Client: My target is a bacterial nucleotidyltransferase: MTDTIRNKKQIIELLKQNDQKIKSFGVSKIGLFGSFVKNIQNKNSDIDLIVEFEEGEKSYSKFINLAFFLEELLGRKVDLLTDKSLSPHLGHYILNETEYVPL
My starting antibody Fv, numbered sequentially along each chain: VH: EVQLVQSGRGLVRPGGSLRLSCAASGFTFSEHFMSWVRQGPGMGLEWVSTIYNDGSRTYYVDSVKGRFTISRDNSKDTLFLHMTSLRAEDTAVYYCAKQDYIDFGNHPLASWGQGTLVTVSS VL: DIVMTQSPSTLSASVGDRVTITCRASQSIIFLLAWYQQKPGKAPKLLMYKASTLHTGVPSRFSGSGSGTEFTLTISSLQTDDFATYYCQKMHFTYGTFGPGTKVEIK

Modelled complex:
């Protein structure tokens, strides 16, 4: 990972290129939200991702190892959430702005 | 019920070394990430280091990278911070803290040790 | 890296006062914020996480609000036990960036 991620297109491309590895963590869906989706990111922005796991595949170990893989892949700190970790008041807004990557 | 009991104070000269320990009880130590947070005299809190539950990954604030080593012994429920090449600015109270997993996106520091004063002076 | 700031740095208040402390992040942290209370010579205590969720045992006079870049901690009626320094923190599974703190003192 030698290039600095600067925009949404670069993130989506890297996620697509690594779709089999991401699925290996038990992930059924991965989406990008937050500053990179809104095109208001800067050099210090964390990358905001939300995931859904296949039925029966969710474990803390898989979640954490996925977060580490994504930080290594994207070269930035990642805020990784699941649908269950969303604030009740913010969840609707986050899901509405999320751009999912085909896996 | 969760208890984090830290080693006693340390006094070292600049360039010296010291190892801090933090003994855990009241929870399954090997299932939790652990962190060190320090506080200089009259200063705020500064995250220093985090170690994974199995010890396989470690993270450090830039100012201590290459000088400090976090480690754990899950058979003895003990967390360590090995400090080398100590500087005056490393003078602080060092707290160990247990990271909670309240849900998969939130990782607060829910339990803290009593603190260990480390003084680095000539 | 994310910078956390707090205002005011020091606040003087009397028992019974409503107190509001502000924490700001240099970029959106969504709701990934924790608040801690620290008394002199003591370790910090977790007050709340997810910006507004109270930790077990925290009195209901404490409340939190905000999202994105601006967050507040409110104490609805200050008690003697509440004179302390309050820190916000951006939560992450490896690092945690703290604000500089807000000291609440007796007027």

Consultant: Every structure and binding verdict here comes from computation, not experiment.

Client: Does the heavy-chain D103->Q/light-chain Y95->Q mutant represent an improvement?

Consultant: No, a predicted regression. In the CDR3 loops, D103 rests against target S85 and Y95 against target K77. The mutant cannot be placed reliably, so neither change can be singled out.

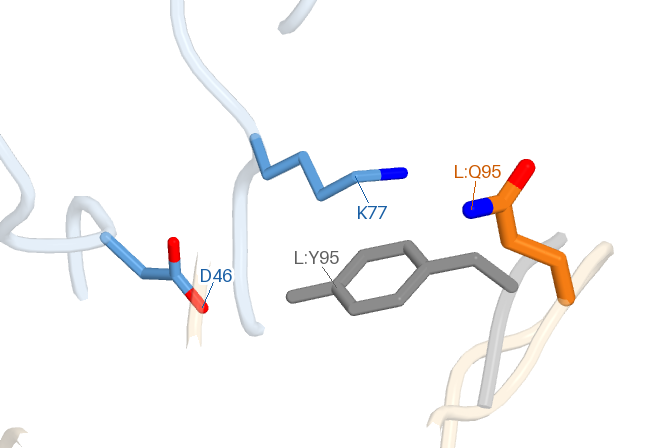
Light-chain Y95->Q near target D46 and K77, with old side chains gray, new ones orange and target residues blue. Throughout, dashed lines are the polar contacts of just the one model drawn; the text follows the consensus of the predictions, so the two can differ.

Client: Briefly: heavy-chain R57->L/F104->W and binding?

Consultant: No predicted effect. In CDR-H2, leucine keeps arginine's contact with target F68 but loses the salt bridge to target E72, which seems dispensable. In CDR-H3, tryptophan retains target K58, S59, Y60 and F63 but not T82.

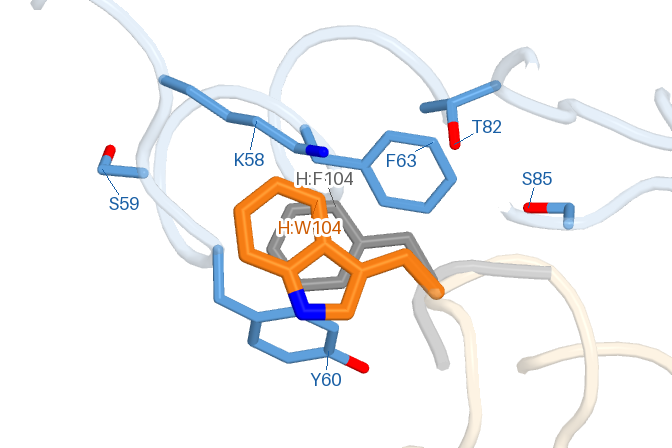
Heavy-chain F104->W with target K58, S59, Y60, F63, T82 and S85.

Client: Does heavy-chain Y59->I/light-chain H92->K bind more tightly than the working design, still our original?

Consultant: No, predicted binding is essentially unchanged. Isoleucine still meets target F68. In CDR-L3, lysine turns histidine's hydrogen bond with target E71 into a salt bridge and keeps the bond to target V78's backbone. Lost contacts at neighboring F93 and Y95 may offset any gain.

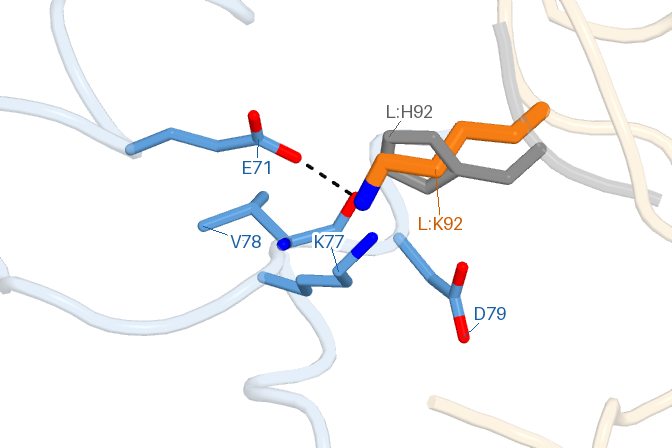
Light-chain H92->K with target E71, K77, V78 and D79.

Client: Does heavy-chain Y101->W/light-chain L32->V leave affinity intact?

Consultant: No, predicted affinity drops. Tryptophan stays against target Y60 and adds a hydrogen bond. In CDR-L1, however, valine loses leucine's contact with target D79 and only grazes target L81, while neighboring I30 leaves target D48. Valine may be too short.

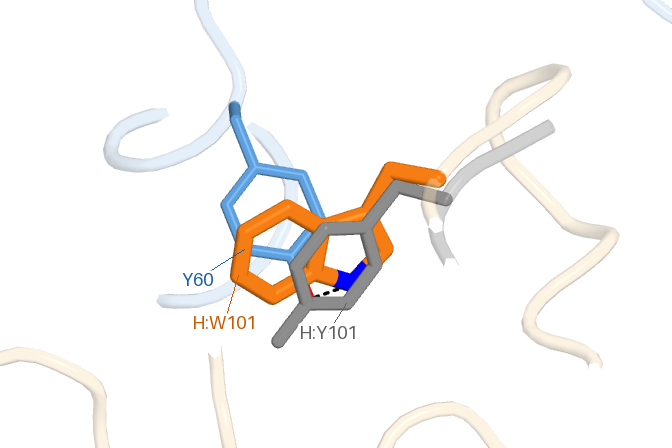
Heavy-chain Y101->W beside target Y60.

Client: Would heavy-chain F104->L/light-chain T94->S count as affinity-maturing?

Consultant: Yes, it is predicted to mature affinity and becomes the working design. Leucine keeps target K58, Y60, F63 and T82, dropping S59; serine, like threonine, touches target F68. Smaller side chains may settle more easily, but the contacts offer no clear explanation: light-chain K90 even loses a salt bridge to target D46.

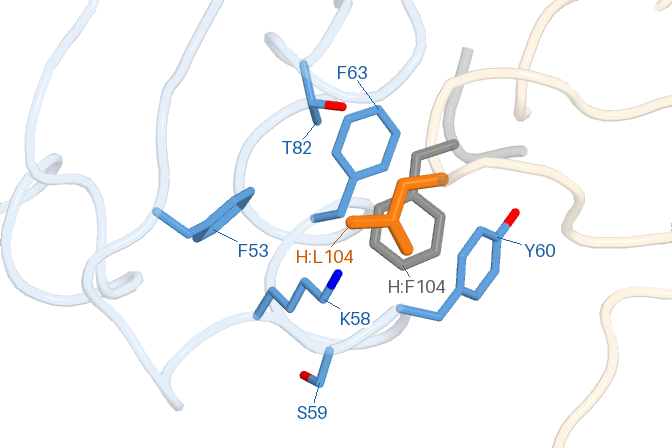
Heavy-chain F104->L with target F53, K58, S59, Y60, F63 and T82.

Client: I'm deciding whether to order heavy-chain L104->Y/light-chain K50->E. Better or worse?

Consultant: Much worse by prediction, with no dependable binding position. Tyrosine adds a hydroxyl at leucine's partly hydrophobic site, and glutamate reverses a CDR-L2 charge near target S85. Bulk alone seems an unlikely cause, since tryptophan is tolerated at 104.

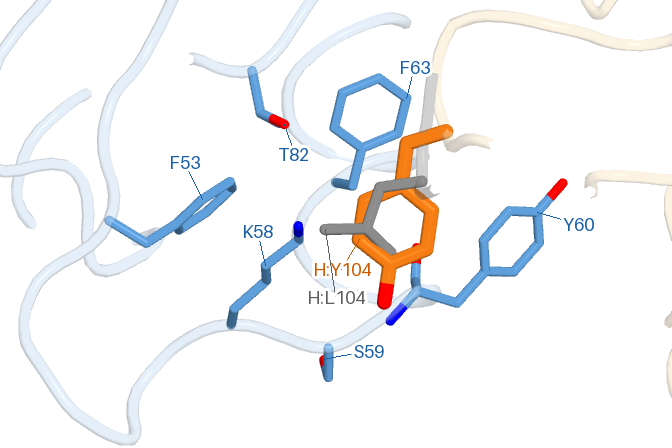
Heavy-chain L104->Y with target F53, K58, S59, Y60, F63 and T82.

Client: Is heavy-chain Y52->W/light-chain L32->D an improvement?

Consultant: No, a large predicted regression, leaving the complex uncertain. Y52, in CDR-H2, lies against target I64 and F68 and hydrogen-bonds to target N65; tryptophan lacks its hydroxyl. L32 contacts target D79 and L81, and aspartate there could repel D79.

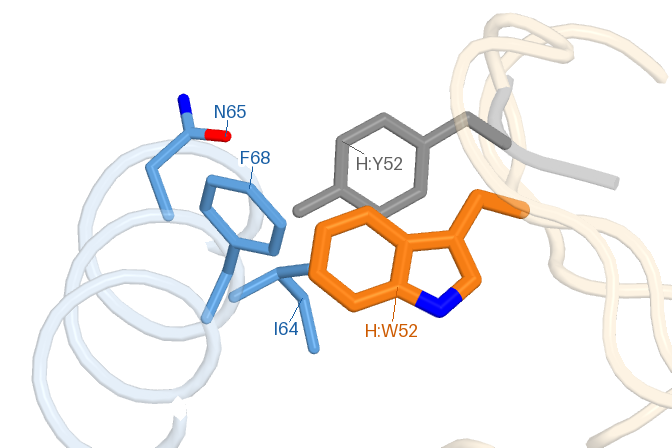
Heavy-chain Y52->W with target I64, N65 and F68.

Client: What about heavy-chain Y101->H/N106->I and binding?

Consultant: Predicted binding improves, and both CDR-H3 changes join the working design. Histidine preserves the contact with target Y60. Isoleucine brushes target S85, as asparagine does, and also target L81. Heavy-chain H107 leaves target Y60, while heavy-chain L104 and light-chain D1 gain backbone hydrogen bonds to target S85 and N44, respectively. The benefit may come from the loop reseating.

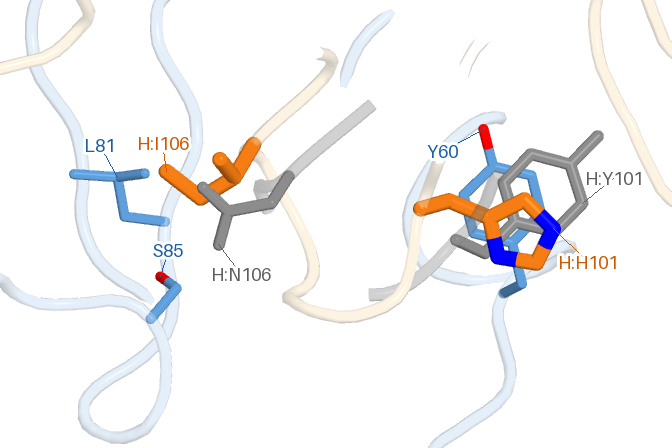
Heavy-chain Y101->H/N106->I with target Y60, L81 and S85.

Client: Does light-chain L32->N/K90->T bind more tightly?

Consultant: No, predicted binding is far weaker, and no convincing complex emerges. In the working design, L32 touches target D79 and K90, in CDR-L3, forms salt bridges with target D46 and D79. Threonine cannot supply that charge, so this acidic patch plausibly loses its partner.

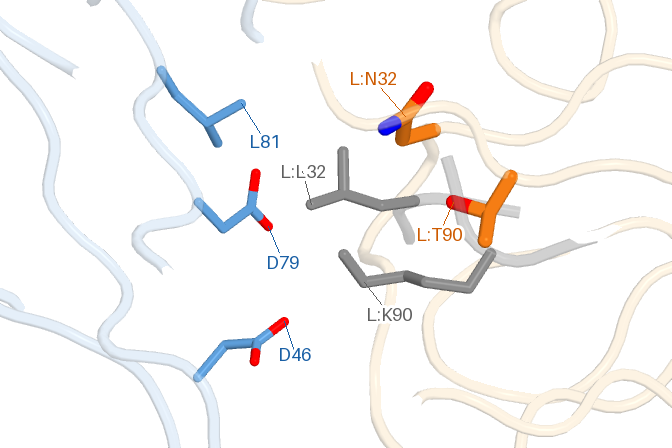
Light-chain L32->N/K90->T with target D46, D79 and L81.

Client: Does affinity survive heavy-chain G105->W/light-chain F31->W?

Consultant: No, predicted affinity falls sharply, and the mutant's placement is unresolved. G105 skims target F63, L80 and L81, while F31, in CDR-L1, nestles among target L81, L86, S87, L90 and I94. Either site may lack room for tryptophan.

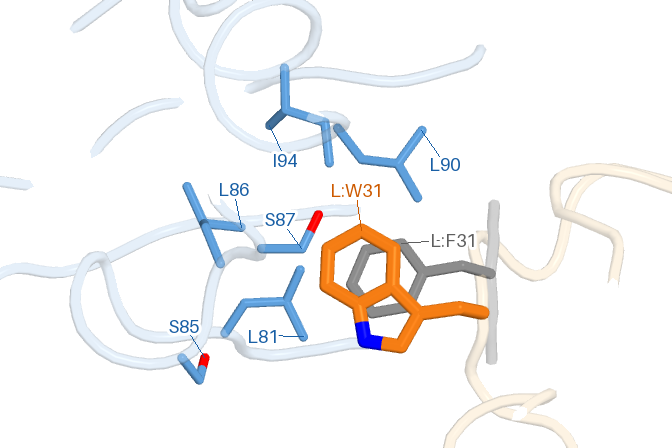
Light-chain F31->W with target L81, S85, L86, S87, L90 and I94.

Client: Would light-chain H92->K/S94->D mature affinity?

Consultant: No, it erodes predicted affinity. Lysine again bridges to target E71. Aspartate gives up serine's hydrogen bond to target K77 and sits against target F68, a poor partner for a charge. Neighboring Y95 also loses its bond to target D46. The earlier H92->K mutant is neutral, so I suspect aspartate.

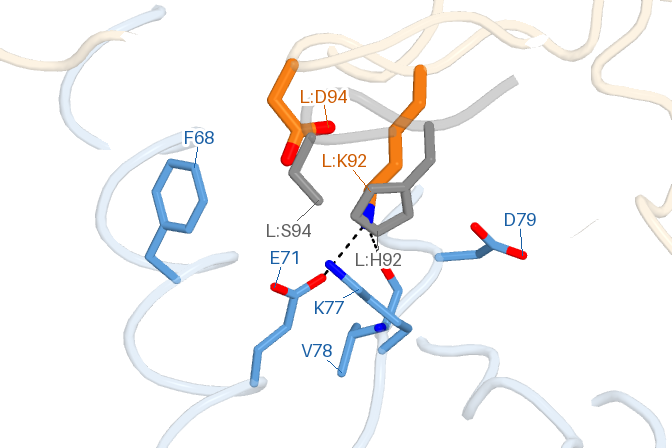
Light-chain H92->K/S94->D with target F68, E71, K77, V78 and D79.

Client: Should I expect better or worse from heavy-chain R57->M/I106->Y?

Consultant: Worse; predicted binding drops steeply. Methionine keeps target F68, and tyrosine presses more firmly on target L81 than isoleucine does. But heavy-chain D103 and L104 lose their contacts with target S85, and light-chain D1 its bond to target N44. The larger ring may displace CDR-H3.

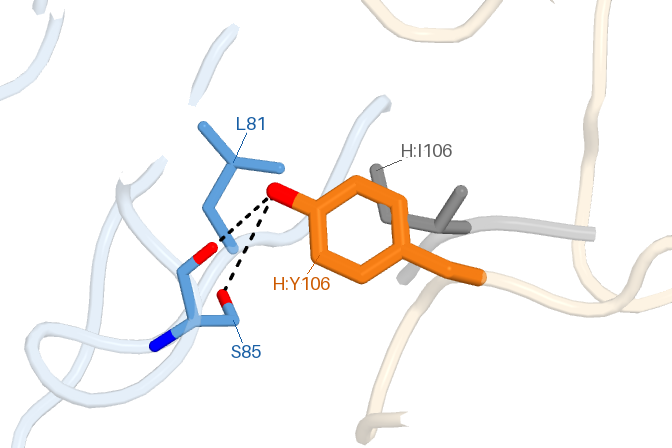
Heavy-chain I106->Y with target L81 and S85.

Client: Does heavy-chain N53->V/I102->P represent an improvement?

Consultant: Yes, a predicted improvement, and it becomes the working design. Neither position, in CDR-H2 and CDR-H3 respectively, consistently touches the target before or after, and light-chain F93 loses target I64. Contacts don't explain the gain; proline may stiffen its loop in a useful shape.

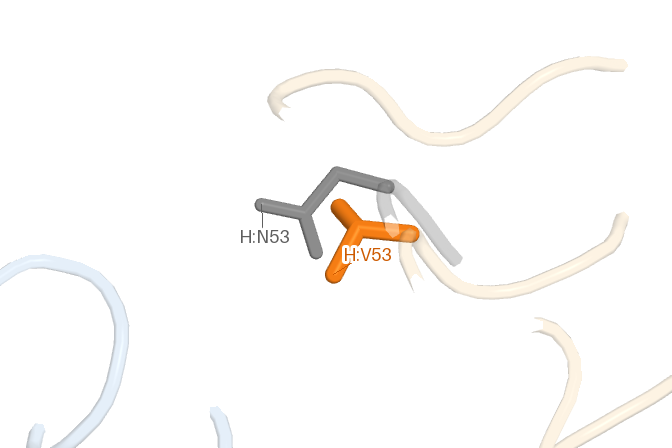
Heavy-chain N53->V, with no target residue close enough to draw.

Client: Briefly: heavy-chain L104->V/light-chain S52->P and binding?

Consultant: The pair impairs predicted binding. Valine keeps target K58 and F63 but loses Y60, T82 and the backbone bond to S85, suggesting too little reach. In CDR-L2, proline loses serine's faint contact with target H89.

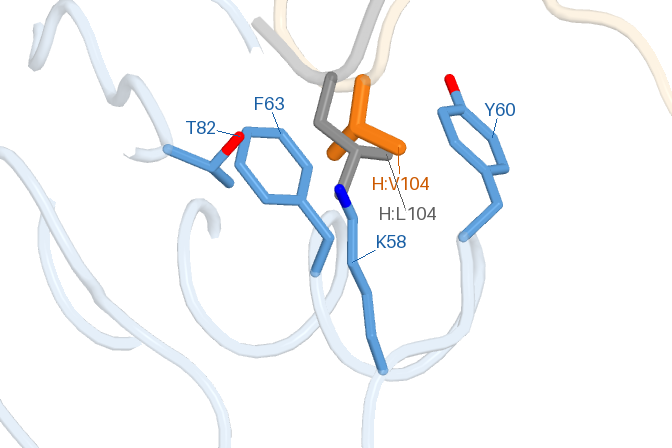
Heavy-chain L104->V with target K58, Y60, F63 and T82.

Client: Does heavy-chain R57->S/light-chain M91->I bind more tightly?

Consultant: No, predicted binding is much weaker. Serine still touches target F68, and isoleucine loses only methionine's slight contact with target D79. That hardly explains so large a drop, though a branched residue beside light-chain K90 might distort CDR-L3.

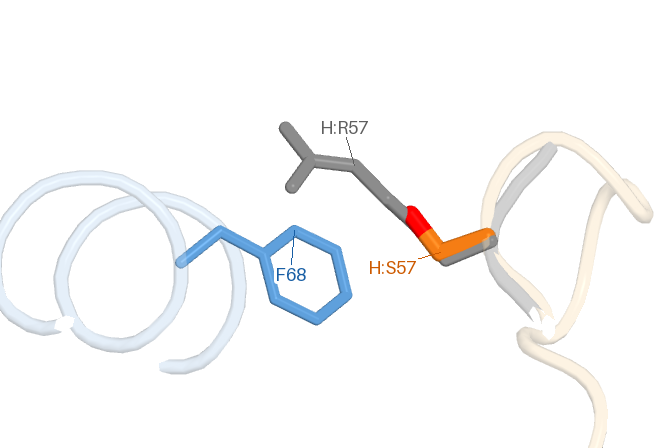
Heavy-chain R57->S beside target F68.

Client: Which design comes out best overall?

Consultant: The one carrying heavy-chain N53->V/Y101->H/I102->P/F104->L/N106->I and light-chain T94->S. It has a confidently modelled interface and is predicted to bind far better than the original: VH: EVQLVQSGRGLVRPGGSLRLSCAASGFTFSEHFMSWVRQGPGMGLEWVSTIYVDGSRTYYVDSVKGRFTISRDNSKDTLFLHMTSLRAEDTAVYYCAKQDHPDLGIHPLASWGQGTLVTVSS VL: DIVMTQSPSTLSASVGDRVTITCRASQSIIFLLAWYQQKPGKAPKLLMYKASTLHTGVPSRFSGSGSGTEFTLTISSLQTDDFATYYCQKMHFSYGTFGPGTKVEIK

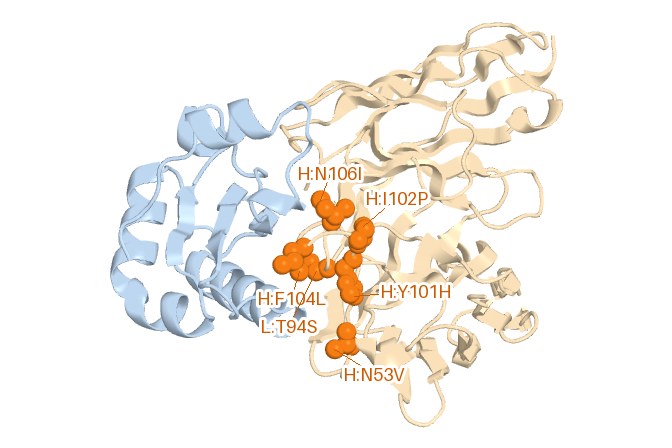
The final complex, with the target pale blue, the binder pale orange and side chains differing from the start as orange spheres.

Client: What does this target want from a binder?

Consultant: The predictions favor aromatic cover for two hydrophobic patches: heavy-chain F33 and Y52 with light-chain F93 around target I64 and F68, and light-chain F31 among target L81, L86, L90 and I94. They favor a medium-sized hydrophobe, heavy-chain L104, against target Y60 and F63, in a loop carrying H101, P102 and I106.

On the light chain, they favor positive K90 facing target D46 and D79, leucine at 32, a hydrogen-bond donor at 92 for target E71, and small S94 and aromatic Y95 beside target K77.

They argue against shortening or adding polarity at light-chain 32, aspartate at light-chain 94, valine at heavy-chain 104, and large rings at heavy-chain 105 and 106 or tryptophan at light-chain 31. Every change comes paired with another, so each preference remains an inference.